# Reading a minibinder interface on ferredoxin–NADP reductase

The target, from an actinomycete ferredoxin–NADP reductase: MATESFVLKVTEVIEETADARSVVFEVPSELQETFAYTPGQFLTVAVPSDQTGLAARCYSLSSSPHSGRHQITVKRTVDGYASNWICDNLKAGDTLRLLPPSGIFTPKDVDADFLLFGGGSGITPVISIARTALEKGTGKVVLFYANRDQDSVIFARELTELSAEYAERFTVVHWLESVQGLPSEAGLQLFASYFTTYTAFCCGPAPFMKAVSTALRNLEFPRERRHQEKFVSLGGNPFGDVEEVLAAQATLAEADDADDEGEAEEPAFAGPVALEVELDGQQYAFDDWKGEEVLLEFLEKKGVQAPFSCREGNCSSCACVVLEGDLAMKHNDVLDKDDLADGIRLTCQGLPLTDTLKISYNG

The starting minibinder, 79 residues long: MARLVASLEVELPGSADDFLEAIRAAKAEFLKKGADNFFVLLNFFPGDPPELRFYPADDSDDPSDLQDDLEEAYEELRR

Predicted starting complex, target first:
Amino acid sequence: MATESFVLKVTEVIEETADARSVVFEVPSELQETFAYTPGQFLTVAVPSDQTGLAARCYSLSSSPHSGRHQITVKRTVDGYASNWICDNLKAGDTLRLLPPSGIFTPKDVDADFLLFGGGSGITPVISIARTALEKGTGKVVLFYANRDQDSVIFARELTELSAEYAERFTVVHWLESVQGLPSEAGLQLFASYFTTYTAFCCGPAPFMKAVSTALRNLEFPRERRHQEKFVSLGGNPFGDVEEVLAAQATLAEADDADDEGEAEEPAFAGPVALEVELDGQQYAFDDWKGEEVLLEFLEKKGVQAPFSCREGNCSSCACVVLEGDLAMKHNDVLDKDDLADGIRLTCQGLPLTDTLKISYNG
Amino acid sequence: MARLVASLEVELPGSADDFLEAIRAAKAEFLKKGADNFFVLLNFFPGDPPELRFYPADDSDDPSDLQDDLEEAYEELRR
Repeated sequence: MATESFVLKVTEVIEETADARSVVFEVPSELQETFAYTPGQFLTVAVPSDQTGLAARCYSLSSSPHSGRHQITVKRTVDGYASNWICDNLKAGDTLRLLPPSGIFTPKDVDADFLLFGGGSGITPVISIARTALEKGTGKVVLFYANRDQDSVIFARELTELSAEYAERFTVVHWLESVQGLPSEAGLQLFASYFTTYTAFCCGPAPFMKAVSTALRNLEFPRERRHQEKFVSLGGNPFGDVEEVLAAQATLAEADDADDEGEAEEPAFAGPVALEVELDGQQYAFDDWKGEEVLLEFLEKKGVQAPFSCREGNCSSCACVVLEGDLAMKHNDVLDKDDLADGIRLTCQGLPLTDTLKISYNG
Repeated sequence: MARLVASLEVELPGSADDFLEAIRAAKAEFLKKGADNFFVLLNFFPGDPPELRFYPADDSDDPSDLQDDLEEAYEELRR
């Protein structure tokens, strides 16, 4: 079954920095439930492309769910078609095709104390989490926010205003490369050592996330209190015909002698799997998955509204956390060794390795 | 260009609350001076006391006496 997409009107485009724009979508009343989101989730946006017809990209919602806004914030990337197209061309009154909100980078307990790490555009899911925790929770929120220089800090004024509004609960500590160099793993570890009872969320460039992940692991943060999210380019078109998307992906895969680490060398488990799934607070149980199709396809046949975008192993939209058992992945160009060690797997590529499997989309 | 307008040495290994309170006190002093948009940077270097550094976000010149007022507020907090 193809994922339903929707055309939404842009109501605002806001210049956040020279290289970043916020885009606000109008969600009609009949789509409010469909576009309901939790903090840290993302939208998948179809950007027009003369070369391929569409370029699909995931952008985190940077607004809080309780604001009534659906806002993304896009920072230009070098050689990035979609991000530059959006920053150059999109205006209020324009329309874009989107998929509904998706993603597992979202807090389970709004009343927790939060230790947030944002690097560059990684602030976008992080500020949504911070606002939600402050507005709806009772804990403290501490943000470590790394940027190149003072001019590149997205939401600088908004963060200052938020800190003033929640002075007893919200603290932002900046790291500016222009005056401090790159943040070191040891420095991040020393900083995080004050907050070992907090729940950590990290989003940013890969080296930043690796340094933070290593620091939190060394401090023995339990897995349920360490979360991270990468931004990656989609290789396919989740808005189009699945065969067209697969054909485009096959062409890219021929050029890439990739990723045998996520591919099962052993045969898939050949028998019924006892499967438990947690999605959006709902529990599902099945005992008839034979592993002849990937987990995402099985769940769709059972009527579970499991999240996905690319179906190709090139994005994290279908990611879940494996709590018991294990999945092999046919293809994986997005999850790294730390993600796999955290039990994260792509359901769109997942085949069973065990006769019992328990997964959660809520981490 | 970012300019350092004040700095504050903080004690280690104070509690997380003490560390966060130092930042709150500094923010209160900035607000008294009419500067409501600034960066708080944290320098952690082995062998040195940790230091909070304060930079204006908008390249404004900050009011005189901020360093002294900040040090006085922090001394009051530690009493």

The site centres on a target strand running through T171, V173 and H174, with helices on either side. The binder's second strand pairs with it, backbone to backbone. The binder's first helix lies against target V142, T171, F191 and F195, with charged K140 and E168 at the rim. Nothing here is measured; every structure and outcome is a computed prediction.

## 1. Positions 41, 42 and 55

Q: Which binds more strongly, the starting design or one carrying L41→V, L42→Q and Y55→K?

A: The starting design, by a wide predicted margin. Binder L41 rests against target H174, L176 and Q180, and L42 against F191, while Y55 only grazes V179. The variant cannot be placed reliably. Stripping nonpolar surface from the pairing strand is a plausible cause, but no single change can be blamed.

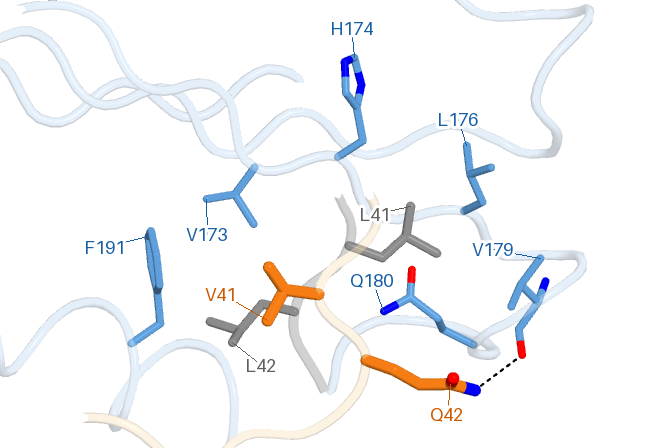
L41→V and L42→Q near target H174, L176, Q180 and F191, with old side chains gray, new ones orange and target residues blue. In every panel, a dashed line is a polar contact in that particular model; the discussion ignores those that don't recur across predictions.

## 2. Position 19

Q: With F19→Y, does the binder become less sticky toward the target?

A: Yes, it is predicted to be less sticky. F19, on the first helix, touches target F191 and F195. Tyrosine keeps F191 but loses F195, although binder L41 gains target V179. The added hydroxyl probably sits poorly among these nonpolar rings.

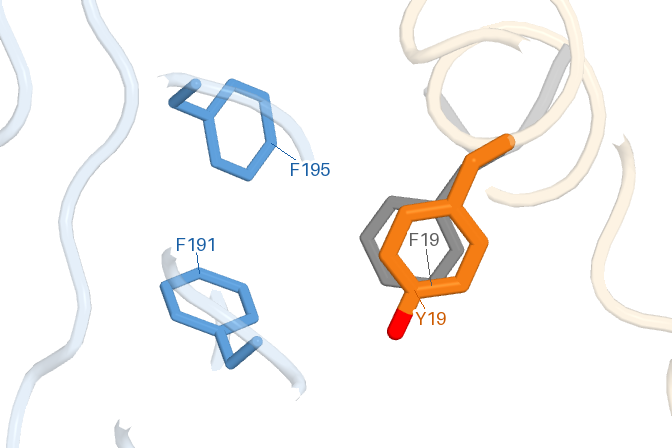
F19→Y beside target F191 and F195.

## 3. Position 12

Q: Could L12→E give the binder a tighter hold?

A: Yes, the modelled hold is tighter. Loop residue L12 leans on target Y194, whereas glutamate finds no lasting partner. Instead, binder P13 takes over Y194, L41 reaches V179 and L42 reaches V173. The benefit may be indirect, with a water-loving side chain letting the binder settle differently. This becomes the best design so far.

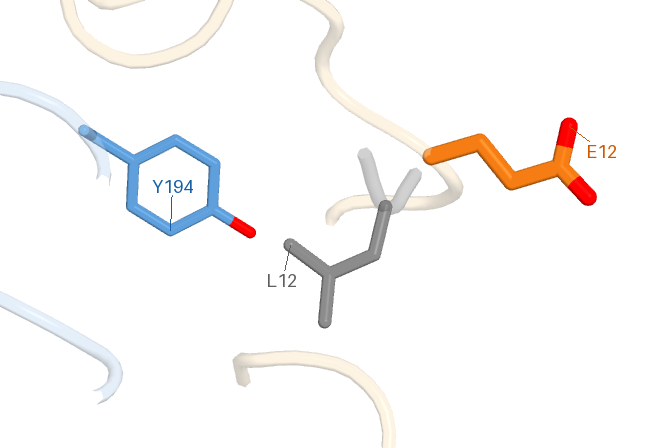
L12→E beside target Y194.

## 4. Positions 41, 43 and 46

Q: If L41→V, N43→H and P46→I go in, is the complex more or less stable?

A: Less stable, by prediction. The shorter valine keeps target L176 and Q180 but loses H174 and V179. Histidine touches Q180 without the hydrogen bond N43 makes, and loop position 46 loses its faint contact with A186. Either loss on the strand could matter, and the changes are dropped.

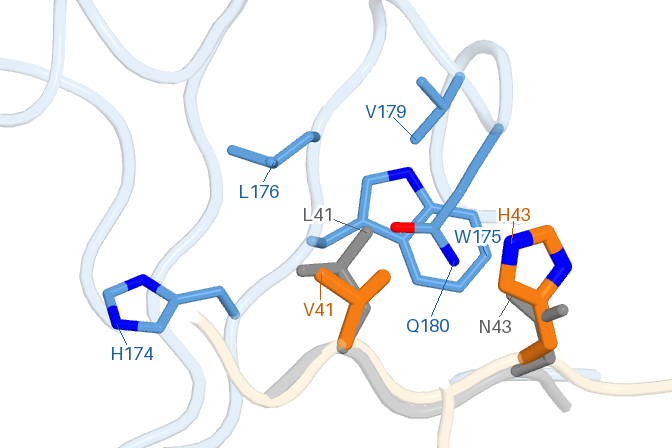
L41→V and N43→H near target H174, L176, V179 and Q180.

## 5. Positions 19, 46 and 50

Q: For binding, is the combination of F19→Q, P46→M and P50→E an upgrade or a downgrade?

A: A large predicted downgrade. In the best design so far, F19 meets target F195, while the loop prolines only brush A186 and Y194. No dependable arrangement emerges for the variant. A polar amide facing the aromatic patch is a reasonable suspect, though replacing prolines could also disturb the loop.

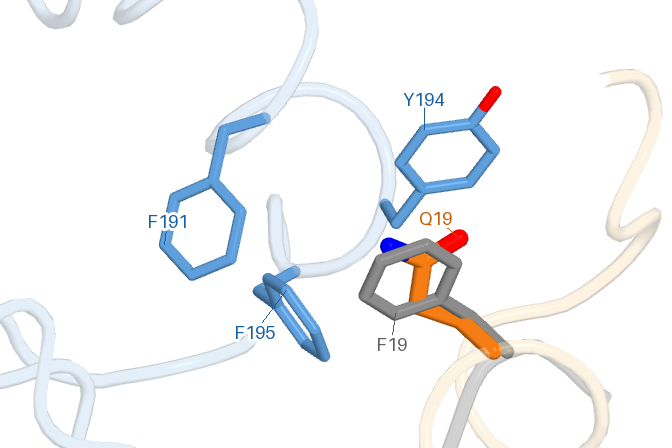
F19→Q near target F191, Y194 and F195.

## 6. Position 24

Q: Which binds more strongly, R24→D or the best design so far?

A: Neither; they look equivalent in the prediction. R24, on the first helix, forms a salt bridge with target E168. Aspartate gives that up and only skims A167, E168 and T171. Meanwhile, binder K27 hydrogen-bonds to the backbone of target F170, N37 bonds to T160, and F19 meets Y194. These gains may compensate, or the bridge may be worth little. R24 stays.

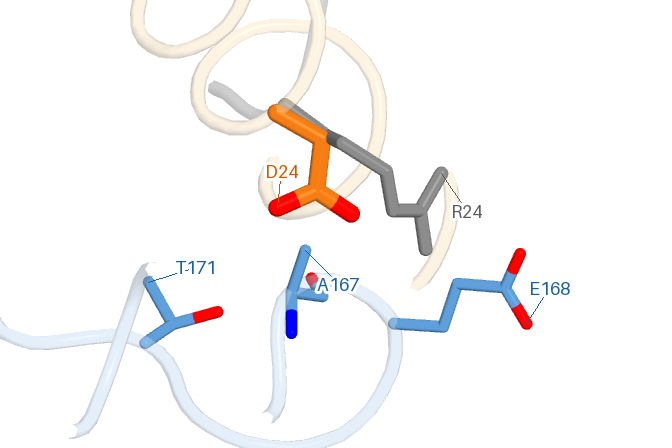
R24→D near target A167, E168 and T171.

## 7. Positions 17, 40 and 41

Q: Do D17→S, V40→L and L41→M make the binder less sticky?

A: Yes, computed binding weakens. Serine gives up the salt bridge from the binder's helix to target K140, methionine misses V179, and binder A57 loses a backbone hydrogen bond to Q150. Position 40 keeps its backbone bond to H174. New contacts from binder F19 and K27 apparently do not make up the difference, and the changes are discarded.

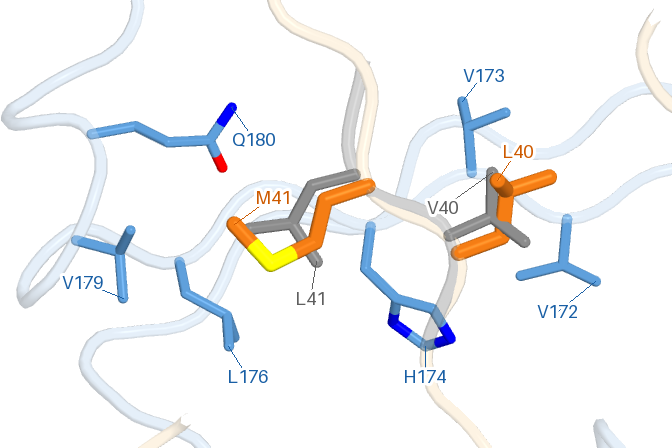
V40→L and L41→M near target V173, H174, L176 and V179.

## 8. Positions 2, 15 and 41

Q: Could A2→Y, S15→M and L41→M tighten the hold?

A: No, the predicted hold is far looser. Tyrosine, near the binder's N-terminus, spreads over target Q150, L176 and V179, while loop position 15 still only grazes Y194. M41 again misses V179. Binder L42 loses V173 and its backbone bond to H174, and N43 loses its bond to Q180. Perhaps the tyrosine crowds the pairing strand, but its role is not isolated. None of these changes is kept.

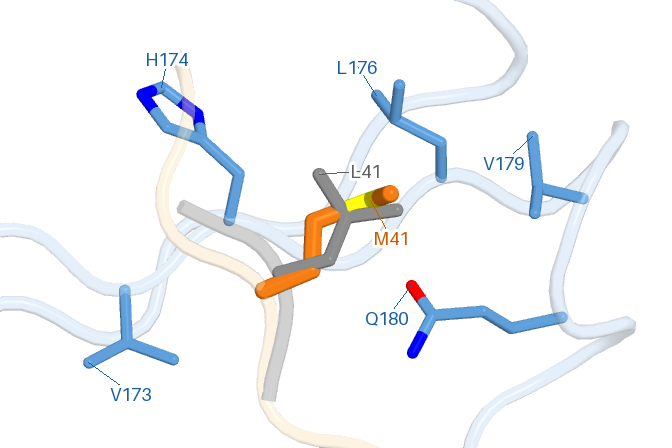
L41→M near target H174, L176, V179 and Q180.

## 9. Position 41

Q: With L41→N alone, is the complex more or less stable?

A: Much less stable, as modelled. Asparagine stays against target H174 and hydrogen-bonds to Q180, but abandons L176 and V179, while binder N43 loses its own bond to Q180. Since asparagine resembles leucine in shape, the result suggests that this spot needs nonpolar surface.

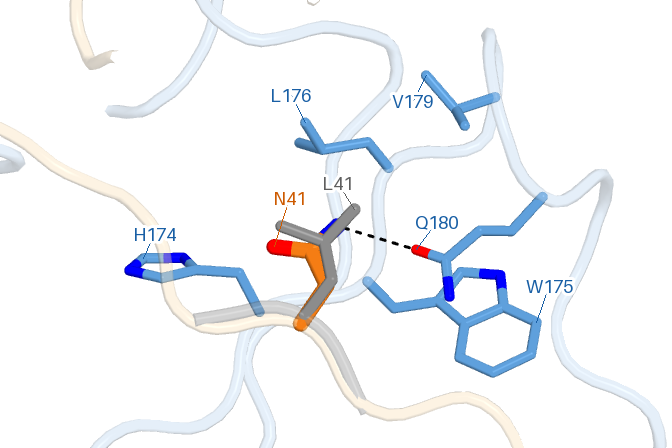
L41→N near target H174, L176, V179 and Q180.

## 10. Position 41

Q: Is L41→Q an upgrade or a downgrade?

A: A steep predicted downgrade. Leucine nestles among target H174, L176, V179 and Q180; with glutamine, the binder has no trustworthy placement to inspect. A longer reach evidently does not rescue an amide here. L41 stays.

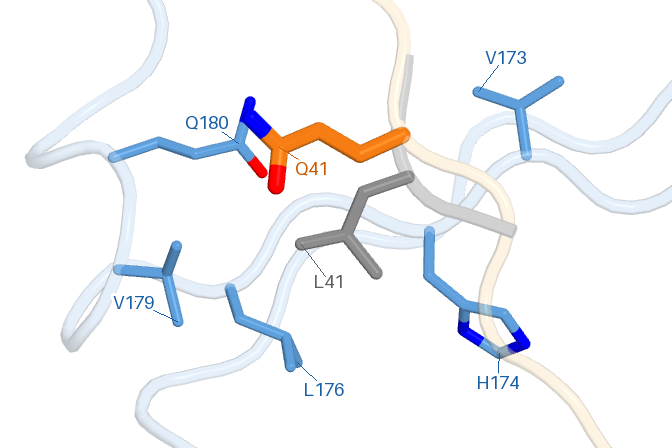
L41→Q near target H174, L176, V179 and Q180.

## 11. Position 42

Q: Which binds more strongly, L42→F or the best design so far?

A: The variant appears stronger in the prediction. Phenylalanine preserves the strand's backbone bonds to target H174 and Q180, keeps F191, and trades V173 for L190. Binder E11 and A16 gain backbone bonds to Y194, and E12 meets L190, while P13, F39 and F44 each give up some contact. The larger ring seems to seat the binder better against this target helix. F42 joins E12 in the best design so far.

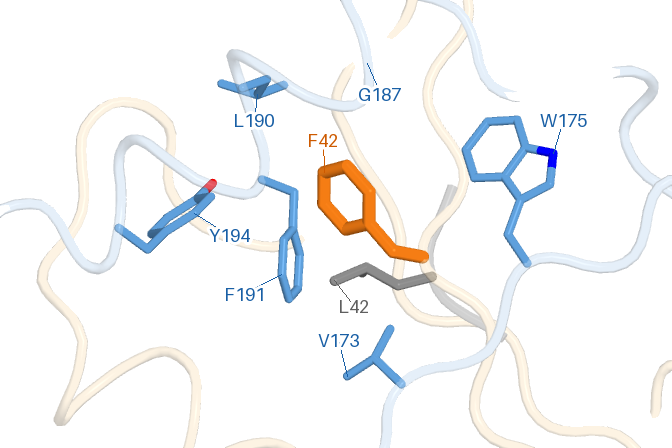
L42→F near target V173, L190, F191 and Y194.

## 12. Positions 2, 35 and 39

Q: With A2→L, A35→V and F39→W, does the binder become less sticky?

A: No, it is expected to be stickier. Leucine turns a glancing touch on target Q150 into a real contact. Tryptophan, on the pairing strand, keeps Q150 and H174 and adds V153, and binder N37 settles against T160. Loop position 35 stays clear of the target. Fuller coverage around Q150 may explain the gain, but credit belongs to the group, and all three changes carry forward.

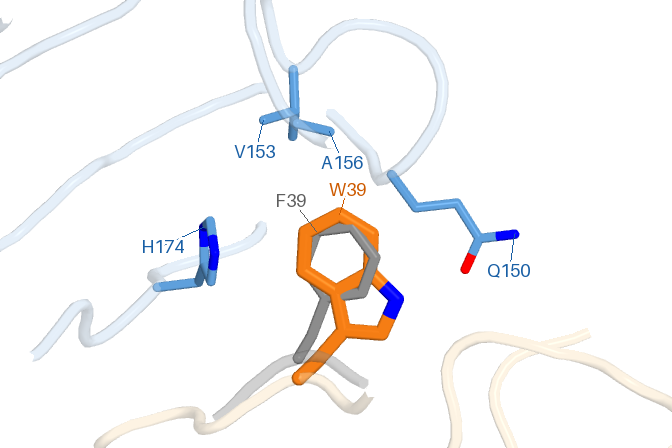
F39→W near target Q150, V153, A156 and H174.

## 13. Position 43

Q: Could N43→E give a tighter hold?

A: No, the computed hold stays similar. Strand residue N43 by now only brushes target Q180, and glutamate forms a hydrogen bond with it. Such a bond competes with water, which may be why it brings no clear gain. N43 stays.

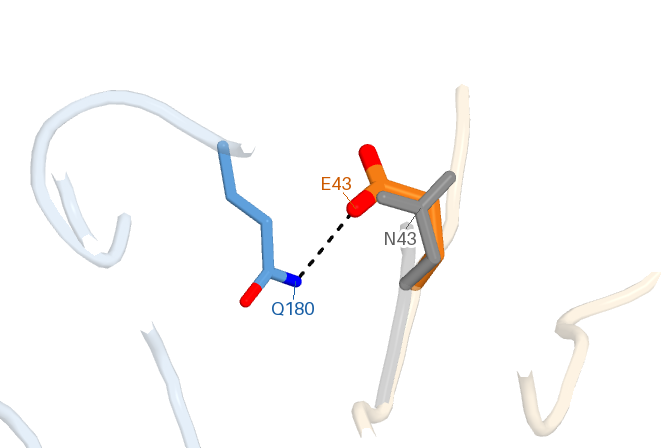
N43→E beside target Q180.

## 14. Positions 36, 40 and 44

Q: If D36→Q, V40→L and F44→W go in, is the complex more or less stable?

A: About equally stable, by prediction. Leucine adds target V173 while keeping the backbone bond to H174. In the loop, tryptophan covers the same A186, G187 and L190 as phenylalanine. Binder positions 36 and 37, however, both let go of T160. Gains and losses may cancel, and the changes are not kept.

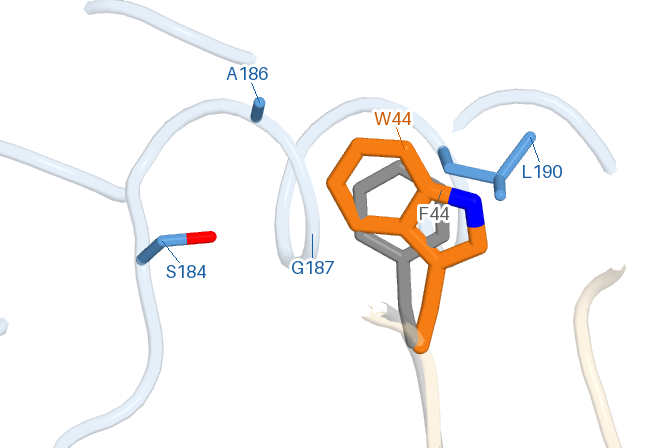
F44→W near target A186, G187 and L190.

## What the target wants

The overall best is design 12, which carries A2→L, L12→E, A35→V, F39→W and L42→F and is predicted to bind far better than the start.

Its sequence: MLRLVASLEVEEPGSADDFLEAIRAAKAEFLKKGVDNFWVLFNFFPGDPPELRFYPADDSDDPSDLQDDLEEAYEELRR

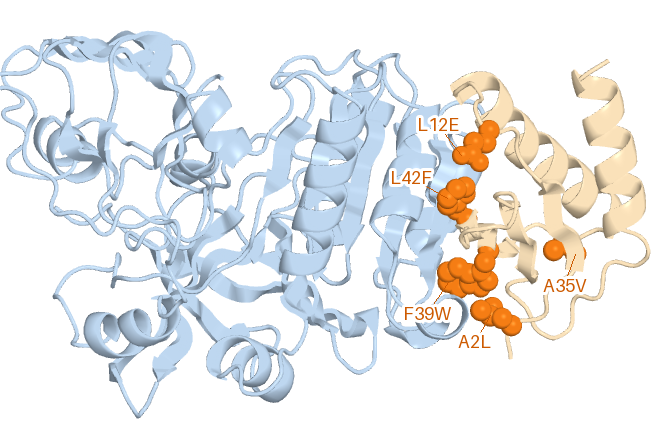
The final complex, with the target pale blue, the binder pale orange and side chains that differ from the start as orange spheres.

The predictions favor a binder strand that pairs with target H174 through the backbone at positions 40 and 42 and carries large nonpolar side chains. Position 41 does best as leucine, spanning H174, L176, V179 and Q180. Amides there are very costly, and every design with valine or methionine there also falls behind, though always alongside other changes. Position 42 prefers phenylalanine to leucine, against L190 and F191. W39 and L2 around Q150 are favored as part of a group.

On the binder's helix, the predictions favor phenylalanine at 19, facing the target's aromatic patch, where even an added hydroxyl is best avoided. L20, I23 and the D17 salt bridge to K140 persist, but are never tested alone. At the edges, loop position 12 prefers glutamate to leucine, while neither the salt bridge from position 24 nor a new hydrogen bond from position 43 makes a clear predicted difference. Above all, avoid trading the nonpolar contacts at the centre for polar ones.